How can an antibody grip a surface where charged and greasy side chains lie side by side? This site on an ASCH domain-containing protein from the Microgenomates group mixes both across helices, a strand and loops, so a binder must satisfy the polar groups it covers. Nothing here is measured: all structures and effects on binding are computed.

Target: MSKWLLKFASYKQKDDIFNMVKSGEKTIETRPYDPRKKRNYSIVKPGDILIFYSLDSKKRIEKIATFIHIYNSVEEMVRTEPVDNIFPGIKTPENLLKVYEEVKKKWGKSYANKLEKYGIVAIGFR

Starting antibody Fv: VH: QVQLQQPGADLVRPGVSVKLSCKASGYTNTRATFNWVKQRPGQGLEWIGMIVQQHGAKRLSQKFKDKATLTVDKSSSTAYMQLSSPTSEDSAVYYCARYDGGSKIKVYWGQGTLVTVSA VL: DIVLTQSPASLTVSLGQRATISCRASKSIYYSGKKYLEWYQQKPGQPPKLLIYRGSNLASGIPARFSGSGSRTDFTLTINPVEADDVATYYCQQTLLSPFTFGGGTKLEIK

Numbering is sequential along each chain. Binder residues are marked VH or VL; unmarked residues are the target's. Each variant is made from, and compared with, the best so far: the working design.

VH Gly101 grazes Asn72 and Glu76, while VL Phe100 rests against Arg79. Could you tell me whether VH p.Gly101Leu with VL p.Phe100Tyr improves affinity?

Prediction: No, modelled affinity drops sharply, and no reliable pose emerges. Both replacements add bulk, so crowding is plausible, but neither can be singled out.

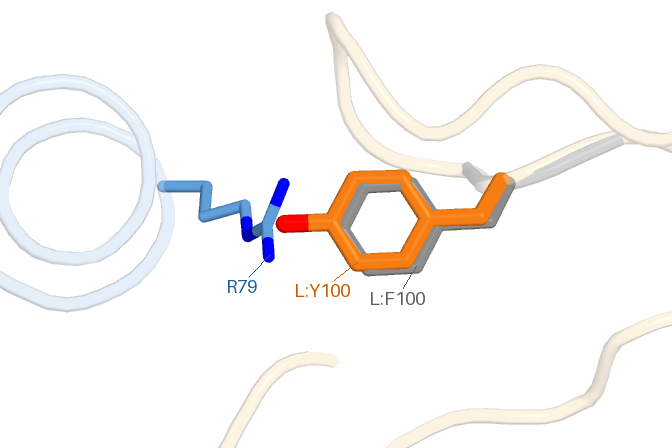
VL p.Phe100Tyr laid onto the earlier pose near Arg79, with the old side chain gray, the new orange and the target blue. These views use one predicted model apiece and draw its polar contacts as dashes; some don't hold up in repeat predictions, and the text doesn't count them.

VH Ala57 just reaches Thr80. Does VH p.Ala57Pro reduce the binder's hold?

Prediction: Yes, the computed hold is reduced, and the pose is uncertain. Proline restricts the backbone and may distort CDR-H2.

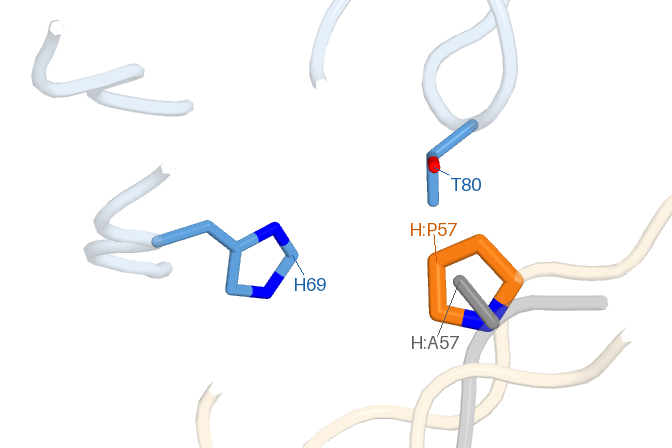
VH p.Ala57Pro near His69 and Thr80.

VL Tyr31 lies against Glu75, Leu97 and Glu101, hydrogen-bonding to Glu101 and the Leu97 backbone. Does the VL p.Tyr31Trp variant hold on as well?

Prediction: No, it is expected to hold far less well and cannot be placed reliably. Tryptophan is larger and lacks the hydroxyl that probably anchors tyrosine here.

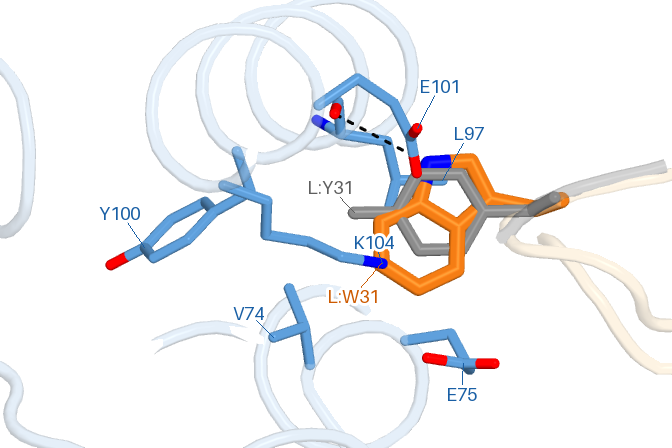
VL p.Tyr31Trp near Glu75, Leu97 and Glu101.

VH Arg31 leans on Ile70 and hydrogen-bonds to Asn72. Would VH p.Arg31Val be preferred over the working design?

Prediction: No, the working design is predicted to bind far better. The variant's pose is unresolved; valine may be too short to reach Ile70.

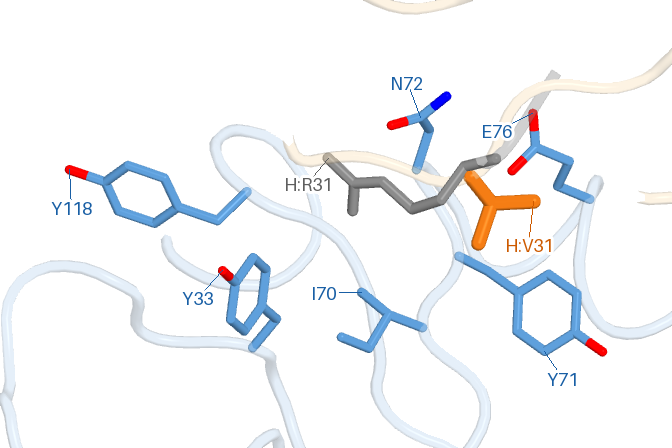
VH p.Arg31Val near Ile70 and Asn72.

VL Tyr36 touches and hydrogen-bonds to Glu75, while VL Tyr31 bonds to Leu97 and Glu101. With VL p.Tyr31Phe and VL p.Tyr36Asn, would the complex be more or less stable?

Prediction: Much less stable in the model, with no dependable pose. Losing both hydroxyls probably costs hydrogen bonds, though each replacement's share is unknown.

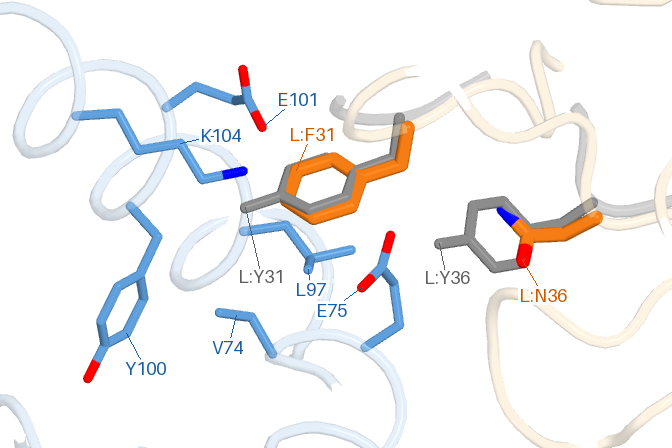
VL p.Tyr31Phe and VL p.Tyr36Asn near Glu75, Leu97 and Glu101.

VH Arg59 lies along Arg79 and Thr80, hydrogen-bonding to their backbone and that of Glu81; VH Tyr99 has no consistent target contact. How would VH p.Arg59Tyr with VH p.Tyr99Ala change the interaction?

Prediction: They would greatly weaken the modelled interaction, leaving the pose uncertain. Tyrosine probably cannot replace arginine's several hydrogen-bond donors, and alanine might remove support within the antibody.

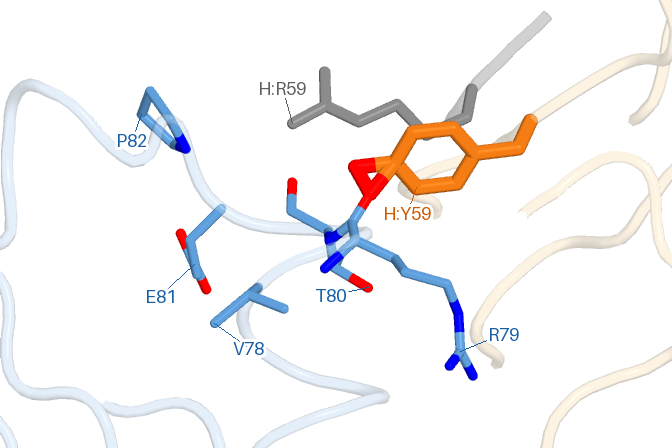
VH p.Arg59Tyr near Arg79, Thr80 and Glu81.

VH Lys106 makes no lasting contact with the target. Does VH p.Lys106Thr improve affinity?

Prediction: No, predicted affinity is about steady. Threonine makes no lasting contact either, which likely explains why. The starting sequence remains the working design.

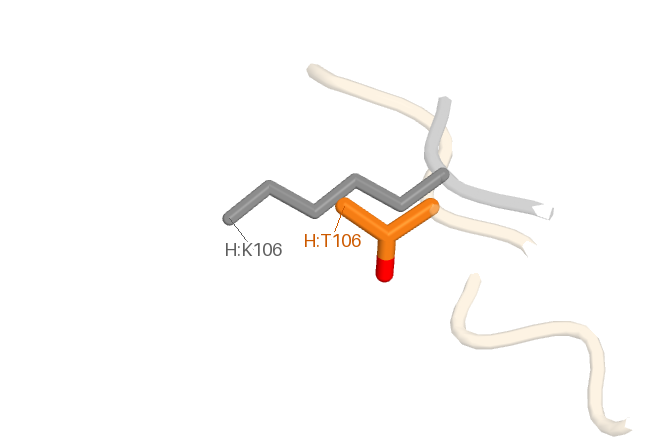
VH p.Lys106Thr, with no target residue close enough to draw.

VL Phe100 sets its ring against Arg79. May I ask whether VL p.Phe100Leu reduces the hold?

Prediction: No, the computed hold becomes much firmer, and this variant becomes the working design. Leucine only brushes Arg79, but VL Ser98 gains a hydrogen bond to the Arg79 backbone and VH Met50 meets Thr80, while VH His55 loses its bond to Tyr71. A smaller side chain may let this stretch of target settle closer to neighbouring binder residues.

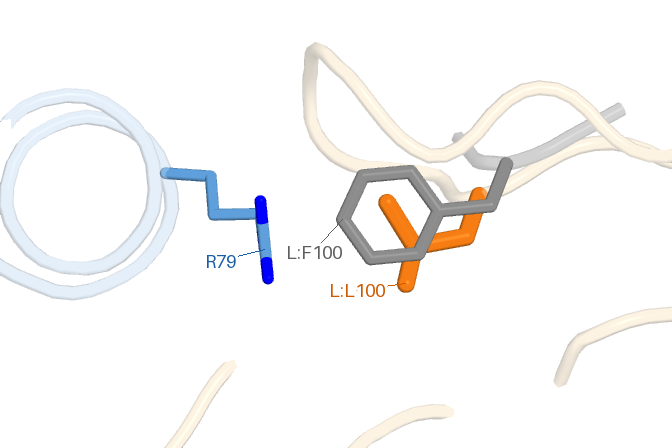
VL p.Phe100Leu near Arg79.

VH Val52 skims Tyr71 and Thr80, as VL Leu100 does Arg79. Does a variant with VH p.Val52Leu and VL p.Leu100Tyr still hold as well?

Prediction: No, its expected hold is far poorer, with no trustworthy pose. A ring may again crowd Arg79, although the longer VH side chain could also be responsible.

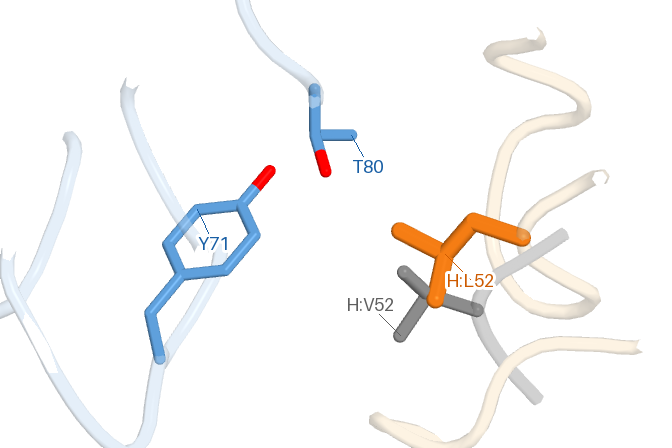
VH p.Val52Leu near Tyr71 and Thr80.

VH Gly101 scarcely meets Asn72, and the VL Thr95 backbone hydrogen-bonds to Arg79. Would VH p.Gly101His with VL p.Thr95Ser be preferred for engaging the target?

Prediction: Yes, it is predicted to bind better, and both replacements are carried forward. Histidine settles against Asn72, serine keeps the backbone bond, and the VL Leu96 backbone adds another to Arg79, which loses its packing with VH Met50. Filling space beside Asn72, better accommodating Arg79, or both could explain the gain.

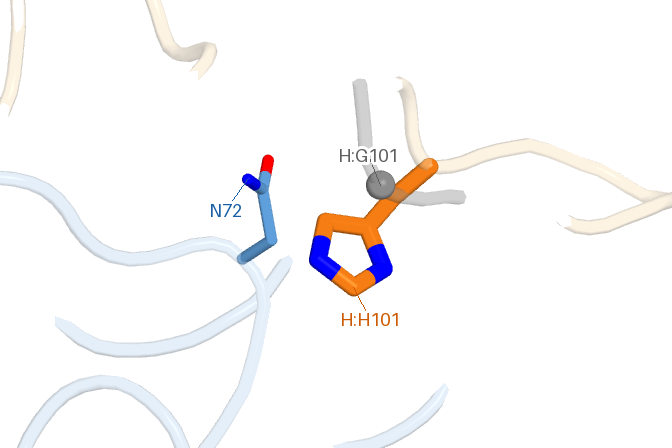
VH p.Gly101His near Asn72.

VH Ala57 now grazes His69, Tyr71, Thr80 and Glu81; VL Ser98 touches Arg79 and bonds to its backbone. Would VH p.Ala57Pro with VL p.Ser98Ala make the complex more or less stable?

Prediction: Far less stable, as modelled. Proline meets His69, and alanine still touches Arg79 but loses the bond. VH Arg31 gains contacts with Tyr33 and the Tyr71 backbone, and VH Arg59 moves its bond from the Glu81 backbone to that of Arg79. The missing hydroxyl or the stiffer loop may outweigh these gains.

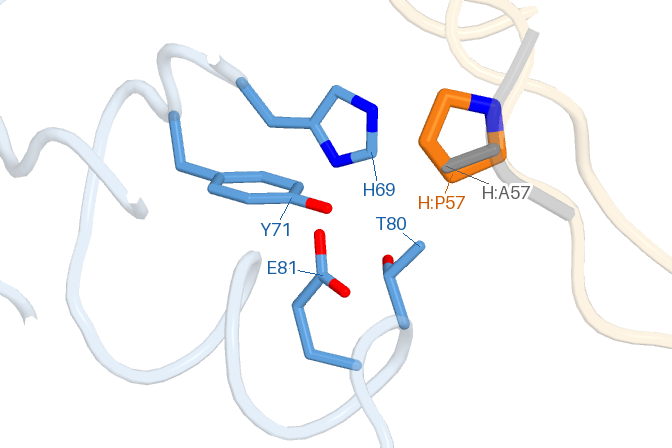
VH p.Ala57Pro near His69, Tyr71, Thr80 and Glu81.

Starting from the same light contacts of VH Ala57, how would VH p.Ala57Pro alone change the interaction?

Prediction: It would greatly weaken the computed interaction. Proline rests on His69, VH His55 trades packing against Tyr71 for a bond to the Ile68 backbone, and VL Leu97 leaves Pro93. Proline alone thus suffices for a large loss, perhaps by reshaping CDR-H2.

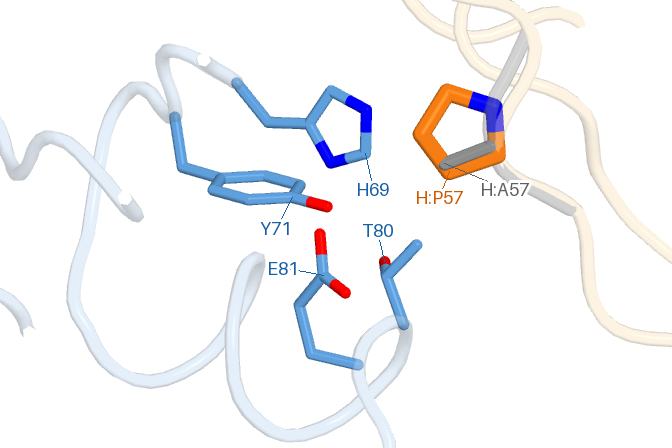
VH p.Ala57Pro alone, near His69, Tyr71, Thr80 and Glu81.

VH Thr33 lightly touches Glu76. Could you say whether VH p.Thr33Glu improves affinity?

Prediction: No, predicted affinity drops steeply. Glutamate forms a salt bridge with Arg79 but sits near the likewise negative Glu76, and the VL Leu96 backbone loses its bond to Arg79. Repulsion and the lost bond probably cost more than the bridge returns.

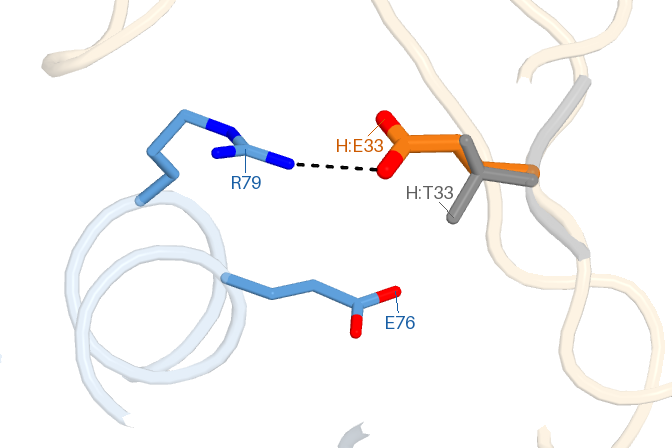
VH p.Thr33Glu near Glu76 and Arg79.

VH Asn29 has no regular partner on the target. Does VH p.Asn29Asp loosen the hold?

Prediction: No, the modelled hold is essentially unaffected, and the replacement is not kept. Aspartate finds no regular partner either; VL Leu97 loses its packing against Pro93, apparently at little cost.

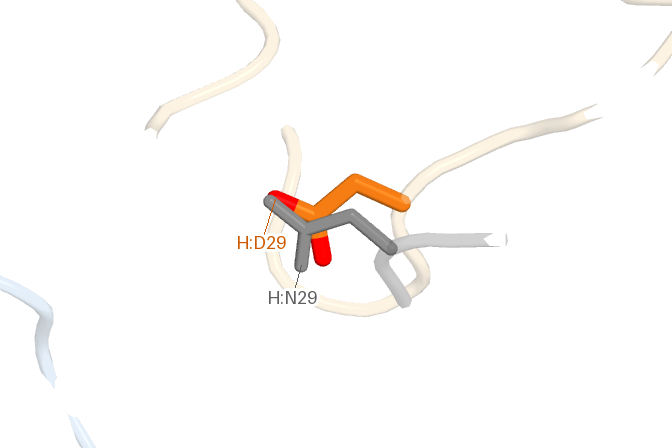
VH p.Asn29Asp, with no target residue near enough to show.

VL Leu96 nestles against target Leu97, and its backbone bonds to Arg79. Does the VL p.Leu96Asp variant hold on as well as before?

Prediction: No, it is expected to hold far less well, and no clear pose emerges. Putting a charge against a greasy side chain is the likely penalty.

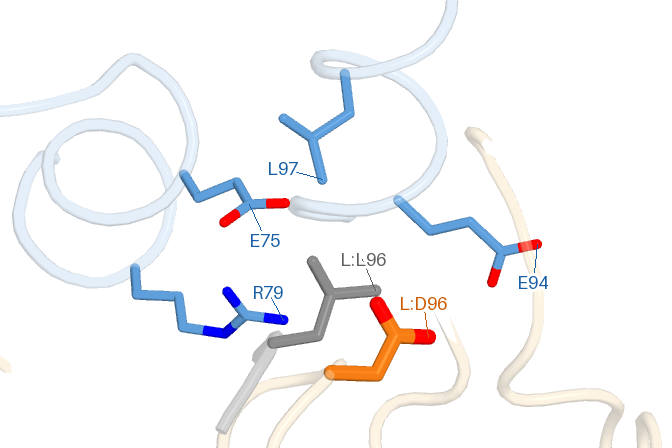
VL p.Leu96Asp near target Glu75, Arg79, Glu94 and Leu97.

The best design overall carries VH p.Gly101His, VL p.Thr95Ser and VL p.Phe100Leu, and is predicted to bind far better than the start, in a confidently modelled pose.

Final design: VH: QVQLQQPGADLVRPGVSVKLSCKASGYTNTRATFNWVKQRPGQGLEWIGMIVQQHGAKRLSQKFKDKATLTVDKSSSTAYMQLSSPTSEDSAVYYCARYDHGSKIKVYWGQGTLVTVSA VL: DIVLTQSPASLTVSLGQRATISCRASKSIYYSGKKYLEWYQQKPGQPPKLLIYRGSNLASGIPARFSGSGSRTDFTLTINPVEADDVATYYCQQSLLSPLTFGGGTKLEIK

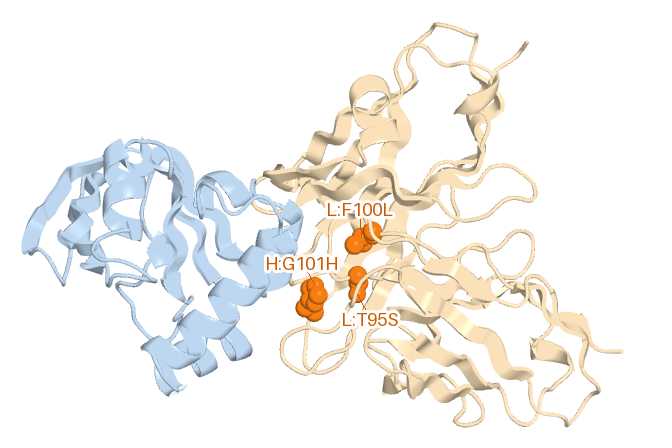
The final complex, with the target pale blue, the binder pale orange and the replaced side chains as orange spheres.

The predictions favor surrounding Arg79 with hydrogen bonds, from the backbones of VL Ser95 and VL Leu96 and the hydroxyl of VL Ser98, with leucine rather than a ring at VL position 100. Against the target's helices they favor tyrosine at VL positions 31 and 36 and a nonpolar VL Leu96, flanked by salt bridges from VL Lys27 to Glu94 and VL Lys34 to Glu116. Along the strand and loops, they favor the long VH Arg31 on Ile70, the ring of VH His55 on His69 and Tyr71, and, on evidence from paired replacements, VH His101 on Asn72 and VH Arg59 donating to the target backbone. They disfavor proline at VH position 57, tryptophan at VL position 31, and acidic side chains at VH position 33 or VL position 96.